# Mutating a minibinder against dephospho-CoA kinase

The binder covers a broad, mostly helical surface of dephospho-CoA kinase from the FCB group of bacteria, where hydrophobic patches lie among charged side chains. It has 63 residues, arranged as three helices joined by long loops.

Target sequence: MGRRGPAGRVASQAQAEGPSRTEIWRIEGRTLTIGVTGSIGSGKSTLCRLFGEWGATVLDADRMAHLALEEPAVQAQIVSRFGQDLVTAGEMDRRELGRLAFGSDENREALTDIVWPAVGRFLKVGVEEANPDRPIVIEAPVLLEWGDPDGLCEVVVVVTAPEAIRVARTVERLGISEEEVRERARHQMPEAEKIEHADHVIANDADLDTLRGRARRLWETLTE

Starting binder: MLTDRERVRLFLANGNRPPQSTSTPEEDAFLSAALASIYRKFPGGFLSPEEQAAYAARRERRR

Co-folded model of the target and the binder:
Amino acid sequence: MGRRGPAGRVASQAQAEGPSRTEIWRIEGRTLTIGVTGSIGSGKSTLCRLFGEWGATVLDADRMAHLALEEPAVQAQIVSRFGQDLVTAGEMDRRELGRLAFGSDENREALTDIVWPAVGRFLKVGVEEANPDRPIVIEAPVLLEWGDPDGLCEVVVVVTAPEAIRVARTVERLGISEEEVRERARHQMPEAEKIEHADHVIANDADLDTLRGRARRLWETLTE
Amino acid sequence: MLTDRERVRLFLANGNRPPQSTSTPEEDAFLSAALASIYRKFPGGFLSPEEQAAYAARRERRR
Repeated sequence: MGRRGPAGRVASQAQAEGPSRTEIWRIEGRTLTIGVTGSIGSGKSTLCRLFGEWGATVLDADRMAHLALEEPAVQAQIVSRFGQDLVTAGEMDRRELGRLAFGSDENREALTDIVWPAVGRFLKVGVEEANPDRPIVIEAPVLLEWGDPDGLCEVVVVVTAPEAIRVARTVERLGISEEEVRERARHQMPEAEKIEHADHVIANDADLDTLRGRARRLWETLTE
Repeated sequence: MLTDRERVRLFLANGNRPPQSTSTPEEDAFLSAALASIYRKFPGGFLSPEEQAAYAARRERRR
């Protein structure tokens, strides 16, 4: 072991006023990156929108999955696995792809194995390209299931809501039965398990004003 | 062919949306729900032992 390794850096900023948490990340050469997740129907997107309004750069991993479906290399993998009829003139048949994924655990696993590596690449690029003076929020419904293999998120926030509320919201949004919502939820990490991995938990079990108040206090804790 | 940087820059400039998407919000929500359904990959859970250890280490560091 012929290598010097100790951190010899003097932390001079901590002496006078105490740096904000965003300043601490910047001094360490990192941008504060907050992972926000939650079970389907919990309302994580509302929390992420609030953080965006307060100055965060929001990277929406769910929508980056849709960006991945436009990438020719991803389309080629999907065509190879599921058939040529899914792509016409560079356009993915998203309705049929969704139907295939919901119809079979094997199809769903194959699809996520194709798509999530591309999402991971895009998230890493998004973090690298973001304004380093602003916190980053990564919004991802399956953040913990995916595992964040590059360690992008320094802080994990889990948005929770009672199961009945999550089910009702999902039924309204997707137009499917409660039974079908619960079946799909079985393929996600249970909320109790997500909470075990959370640095912070925000309940979205009341009105928007209540959520905003909870979100604001957390934001100030994370950024100040 | 666009690089990852170009794709991500255009996506972010378009408000976290693919720049030439023709899908409806309902179609997107349906497919998103399918993609949010990841099969449990390890005995006892969704995370590898390394991932579990990484989360535990981050949690201990933050306290």

All structures and binding outcomes here are computed, not measured. Each candidate is compared with its parent, the best design so far, and its mutations carry forward only if it improves on that parent. Mutated residues always belong to the binder, and their contact partners to the target.

## Asp4→Ser + Leu47→Glu

Asp4→Ser + Leu47→Glu is predicted to weaken binding. Ser4, in helix 1, escapes the like charge of target Glu71 but gives up the salt bridge to Arg121. Glu47 replaces a loop leucine that grazed Leu144 and brings a negative charge near Asp113. Either could be costly.

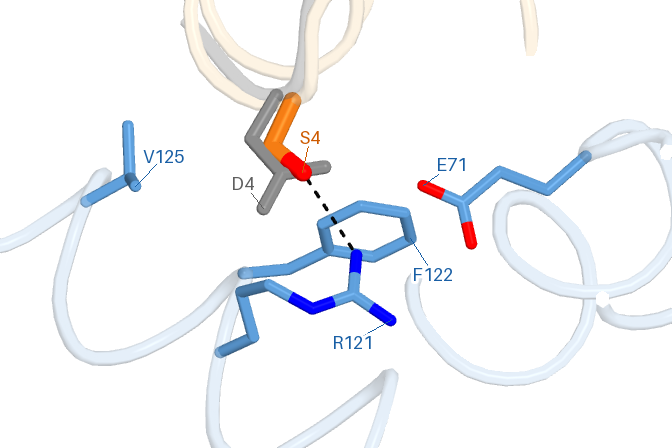
Asp4→Ser near Glu71, Arg121 and Phe122, with the old side chain gray, the new one orange and target residues blue. Only one of the repeated predictions is pictured each time, with dashes for its possible hydrogen bonds; only those that persist from model to model count as bonds in the text.

## Asn16→Tyr + Ser32→Met + Ala33→Gln + Tyr39→Ala

This variant shows greatly reduced predicted binding. It cannot be placed reliably, so only the old contacts offer clues. Asn16 hydrogen-bonded to the target backbone at Val58 and Asp60, and Ser32 to Asp62 and His66; bulkier replacements may not fit. Ala33 touched Leu174, and Tyr39 touched Glu109.

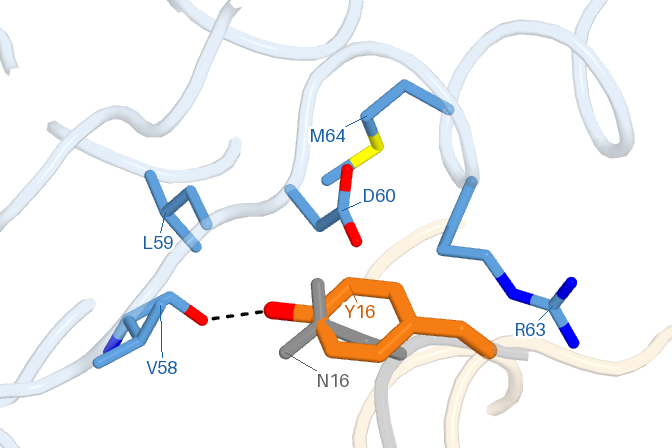
Asn16→Tyr beside target Val58, Leu59 and Asp60.

## Arg5→Leu + Tyr55→Arg

With Arg5→Leu + Tyr55→Arg, the parent remains by far the better predicted binder. The candidate has no dependable placement. Leucine cannot keep Arg5's salt bridges to target Glu128 and Glu129, while arginine puts a charge where helix 3 met hydrophobic Leu144.

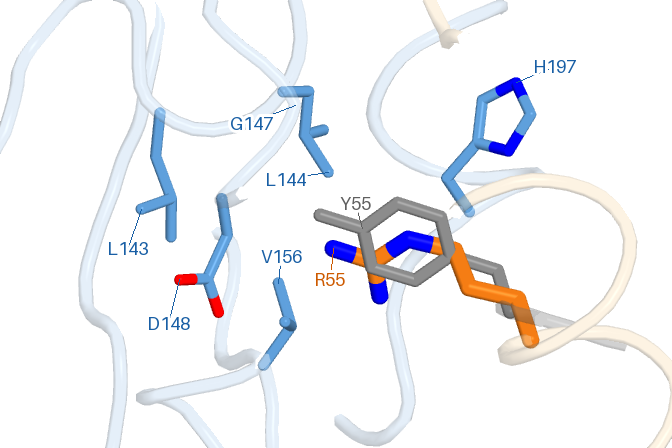
Tyr55→Arg near target Leu144, Gly147 and Val156.

## Arg7→Tyr + Phe46→Trp

When Arg7→Tyr + Phe46→Trp is modeled, the complex is about as stable as before. Tyr7 keeps target Glu71 and Phe122, adds Leu67 and hydrogen-bonds to the Glu70 backbone. Trp46 retains phenylalanine's partners, Glu145 and His187 through Met189, so this loop site appears to accept a larger ring. The starting design stays the parent.

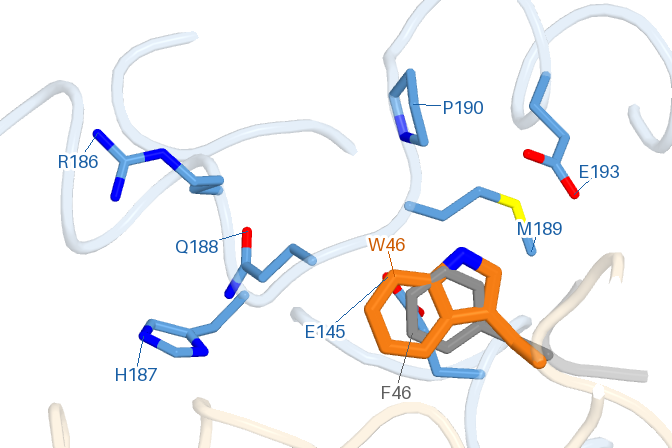
Phe46→Trp beside target Glu145, His187, Gln188 and Met189.

## Ala36→Gly + Arg59→Glu

The computed verdict on Ala36→Gly + Arg59→Glu is destabilizing. Glycine keeps the backbone hydrogen bond to target Gln188 but loses the methyl against Pro141, and may loosen helix 2. Glu59 abandons arginine's glancing contact with His197 through Asp199, where an acid is plausibly unwelcome. The binder also shifts.

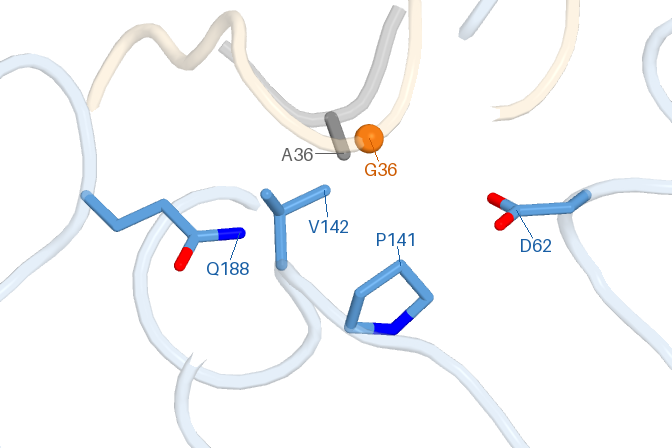
Ala36→Gly near target Pro141 and Gln188.

## Ile38→Ala + Leu47→Met + Glu51→Ala + Tyr55→Phe

These mutations together are predicted to strengthen binding, giving a new parent. Met47 settles against target Leu144, Met189 and His197, where leucine made only marginal contact. Phe55 keeps Leu144 and adds Gly147 and Val156, and Ala51 brushes the same patch. Ala38 trades Thr112, Val142 and Glu145 for Arg108. Better hydrophobic packing around Leu144 is a reasonable explanation, though no mutation is isolated.

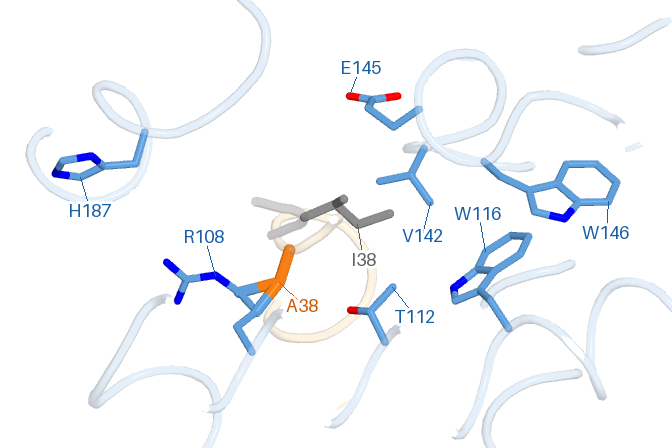
Ile38→Ala among target Arg108, Thr112, Val142 and Glu145.

## Ser23→Leu + Ala33→Thr + Phe42→Leu + Arg61→Lys

This variant shows reduced binding in the prediction. Leu23 gains contact with target Arg94, Thr33 keeps Leu174, Leu42 loses a faint touch on Glu145, and position 61 still has no steady partner. These changes explain little, although threonine's branching suits helix 2 less well than alanine.

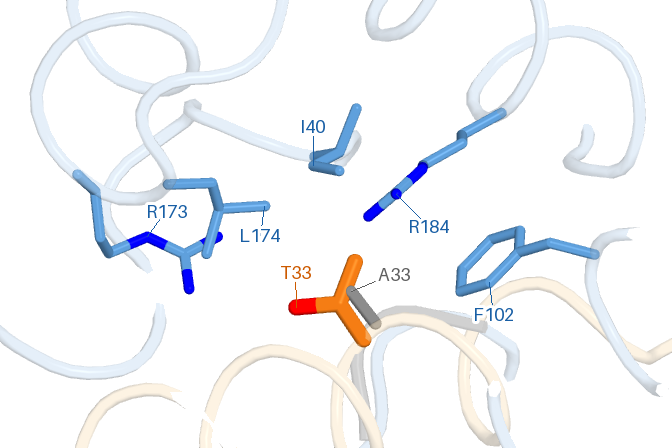
Ala33→Thr near target Phe102, Leu174 and Arg184.

## Phe11→Asp + Ala29→Leu + Ser37→Ala + Arg40→Gln

Against this candidate, the parent is expected to bind far better. Asp11 forms a salt bridge with target Arg63 but gives up the ring that covered Met64 and Leu67. Gln40 loses arginine's salt bridges to Glu109 and Asp113, and position 37 loses its backbone hydrogen bond to Gln188. Leu29's firmer contact with Leu174 apparently cannot compensate.

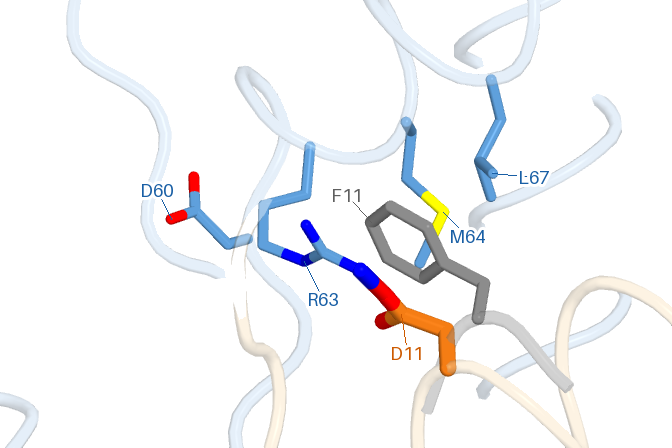
Phe11→Asp beside target Arg63, Met64 and Leu67.

## Gln20→Ser + Tyr39→Ala

Modeling Gln20→Ser + Tyr39→Ala leaves the complex about as stable, and the parent stays. Ser20 gains a hydrogen bond to target Glu70. Ala39 exchanges tyrosine's broad contact, including Trp116, Val142 and Trp146, for Arg108 and Glu109. Either these loop changes offset each other, or the ring contributes less than its contacts suggest.

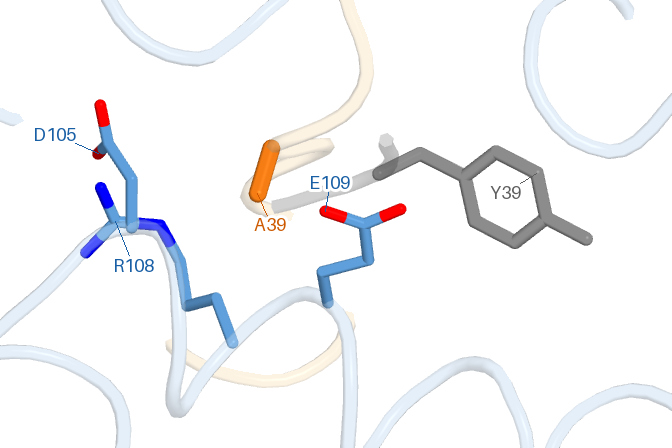
Tyr39→Ala near target Asp105, Arg108 and Glu109, with the old binder overlaid on the new pose.

## Leu12→Ala + Arg17→Asp + Pro19→Arg + Thr22→Ile

The prediction for this set is destabilizing. Ala12 no longer reaches target Leu59, and Ile22 loses threonine's hydrogen bond to Glu91. Asp17 removes a like charge near Arg63, and Arg19 lies near Glu70, yet neither forms a salt bridge. Losing proline may also slacken the loop.

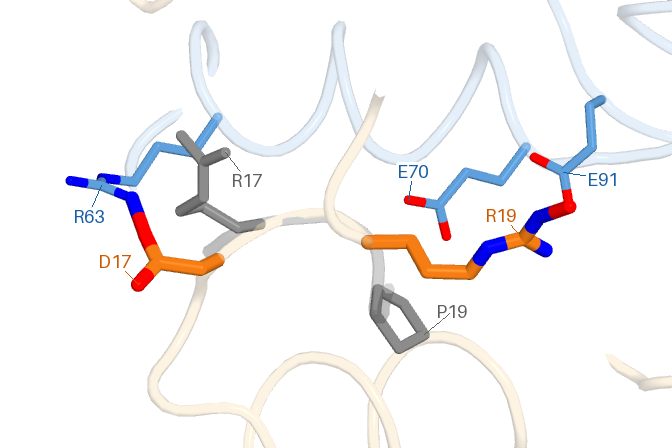
Pro19→Arg and Arg17→Asp near target Arg63, Glu70 and Glu91, with the old binder overlaid on the new pose.

## Arg5→Leu + Ala38→Met

Arg5→Leu + Ala38→Met leaves predicted binding essentially unchanged and is not kept. Leu5 loses the salt bridge to target Glu129 but lies against Val125. Met38 moves from Arg108 to Leu111, Thr112 and Trp116. Tolerance of Leu5 here points to Tyr55→Arg as the likelier cause of the earlier large loss, though the parent differs.

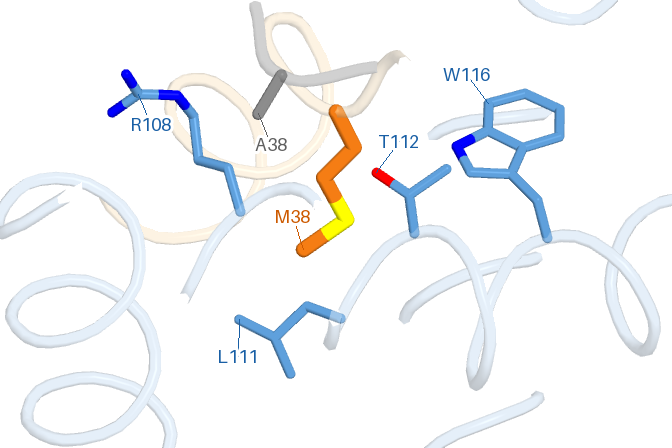
Ala38→Met among target Arg108, Leu111, Thr112 and Trp116.

## Ser37→Tyr + Arg58→Trp + Arg61→Trp + Arg62→Gln

This variant shows sharply reduced predicted binding. Its position on the target is uncertain. In the parent, helix 3 uses Arg58 and Arg62 for salt bridges to target Asp148 and Asp199, which neither replacement can make. Tyr37 may also crowd the region near Gln188, while Arg61 had no steady partner.

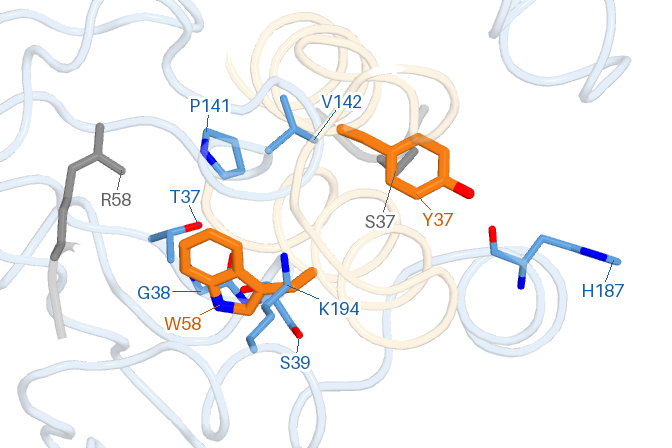
Arg58→Trp and Ser37→Tyr overlaid on the earlier pose, with target Pro141, Val142, His187 and Lys194.

## Phe30→Leu + Ser37→Val

With Phe30→Leu + Ser37→Val, the parent is matched in predicted binding and stays in place. Leu30, in helix 2, lets go of target Gly98 and Phe102. Val37 swaps a backbone hydrogen bond to Gln188 for packing against that residue and Phe102, perhaps replacing the lost cover.

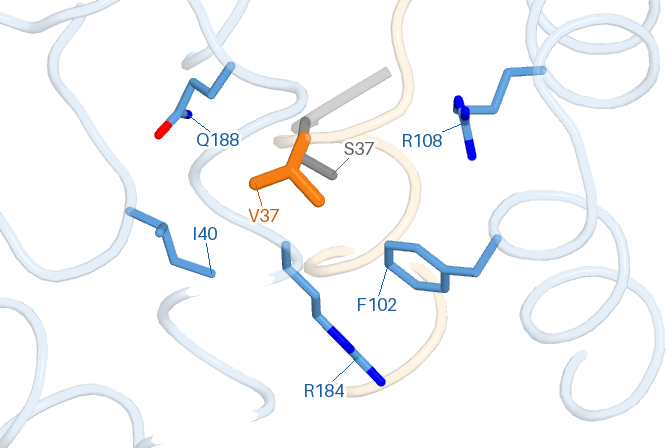
Ser37→Val near target Phe102 and Gln188.

## Phe11→Tyr + Phe46→Leu

When Phe11→Tyr + Phe46→Leu is modeled, the complex is strongly destabilized. Tyr11 keeps phenylalanine's partners and adds a hydrogen bond to the target Asp60 backbone, while binder Asn16 loses its own. Leu46 leaves the stretch from His187 to Pro190 and meets only Glu145. Since tryptophan was tolerated there, losing that ring is the likelier cause, though the new hydroxyl may contribute.

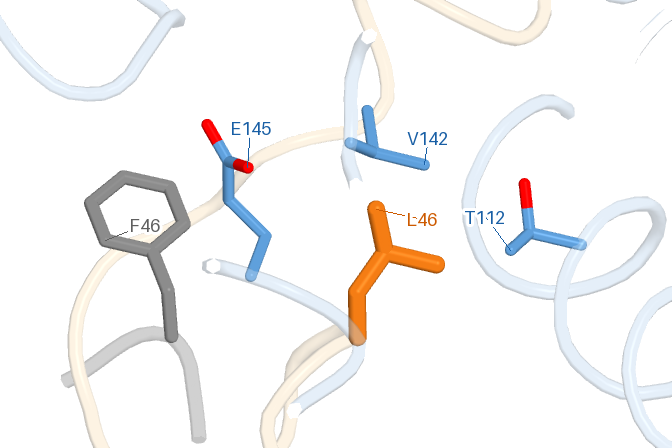
Phe46→Leu near target Thr112, Val142 and Glu145, with the old binder overlaid on the new pose.

## Arg7→Tyr + Leu12→Arg

The computed verdict on Arg7→Tyr + Leu12→Arg is stabilizing, and this becomes the parent. Tyr7 trades a salt bridge to target Glu71 and a hydrogen bond to the Leu67 backbone for packing against Leu67, Glu71 and Phe122. Arg12 only skims Thr57 and Leu59, where leucine rested on Leu59. Binder Pro19 and Gln20 gain contact with Glu70 as Asn16 releases Val58 and Asp60. Tyr7 brought no net gain alongside Trp46, so the benefit may depend on context.

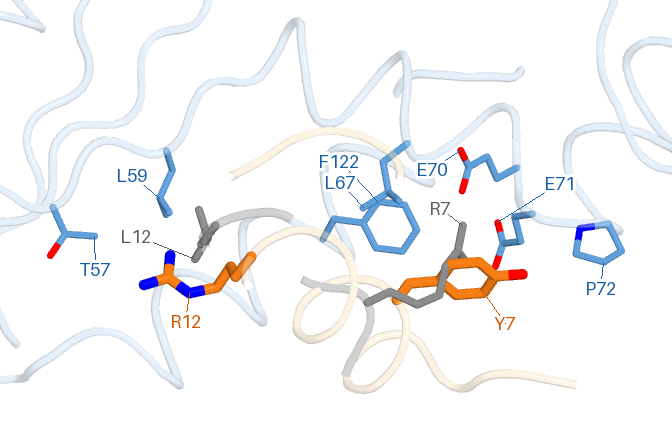
Arg7→Tyr and Leu12→Arg near target Leu59, Leu67, Glu71 and Phe122.

## Gln20→Pro + Tyr39→His

Gln20→Pro + Tyr39→His is predicted to strengthen binding, and both carry forward. Pro20 gives up contact with target Glu70 but may stiffen the loop. His39 keeps Glu109, leaves Thr112 and Asp113, and hydrogen-bonds to the Asp105 backbone. The contacts alone do not clearly explain the gain.

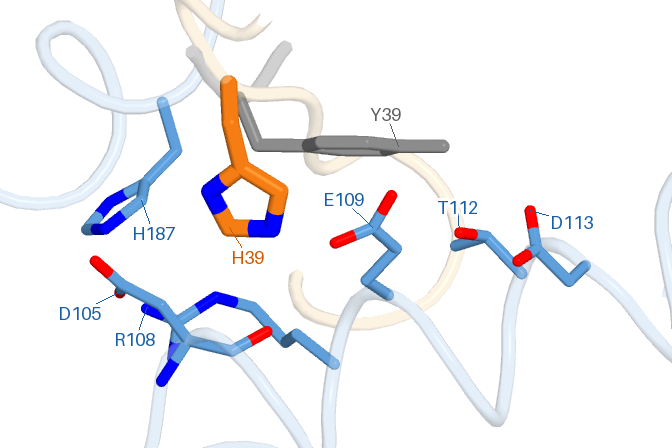
Tyr39→His near target Asp105, Glu109, Thr112 and Asp113.

## Leu35→Arg + Phe46→Val

The Leu35→Arg + Phe46→Val variant shows far weaker predicted binding. No trustworthy arrangement emerges. Arginine brings charge to where helix 2 met hydrophobic target Leu111 and Val115, and valine is probably too short to span Glu145 and Gln188 through Pro190 as phenylalanine did.

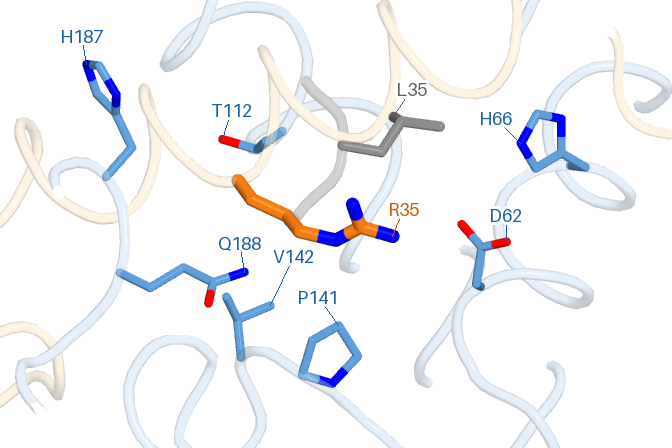
Leu35→Arg overlaid on the earlier pose, near target Asp62, His66, Thr112 and Pro141.

## The resulting design

The best design carries Arg7→Tyr + Leu12→Arg + Gln20→Pro + Ile38→Ala + Tyr39→His + Leu47→Met + Glu51→Ala + Tyr55→Phe. It is predicted to bind far better than the start, with a confidently modeled interface.

Final binder: MLTDREYVRLFRANGNRPPPSTSTPEEDAFLSAALASAHRKFPGGFMSPEAQAAFAARRERRR

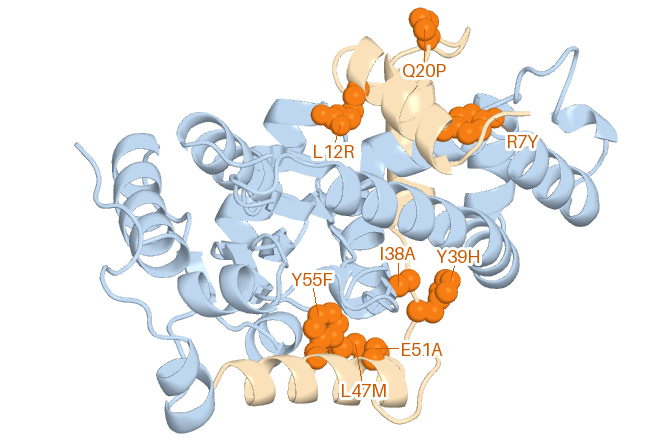
The final complex, with the target pale blue, the binder pale orange and side chains that differ from the start as orange spheres.

## What this target wants

The predictions favor hydrophobic side chains spread along the interface. In helix 1, binder Tyr7, Val8 and Phe11 cover target Met64, Leu67, Phe122 and Val125. In helix 2, binder Leu31 and Leu35 meet target Leu97, Leu111 and Val115. Binder position 46 appears to need a large aromatic against target Gln188 and Met189, while binder Met47 and Phe55 suit the patch around target Leu144.

Polar contacts seem worth keeping too: binder Asp4 with target Arg121, binder Ser32 with target Asp62 and His66, and basic residues on helix 3 facing target Asp148 and Asp199. Binder positions 5, 30, 38 and 39 look more forgiving.

The predictions disfavor charge at binder positions 11, 35, 47 and 55, smaller aliphatic residues at 46, and glycine at 36. Every candidate combines mutations, so each of these preferences remains an inference.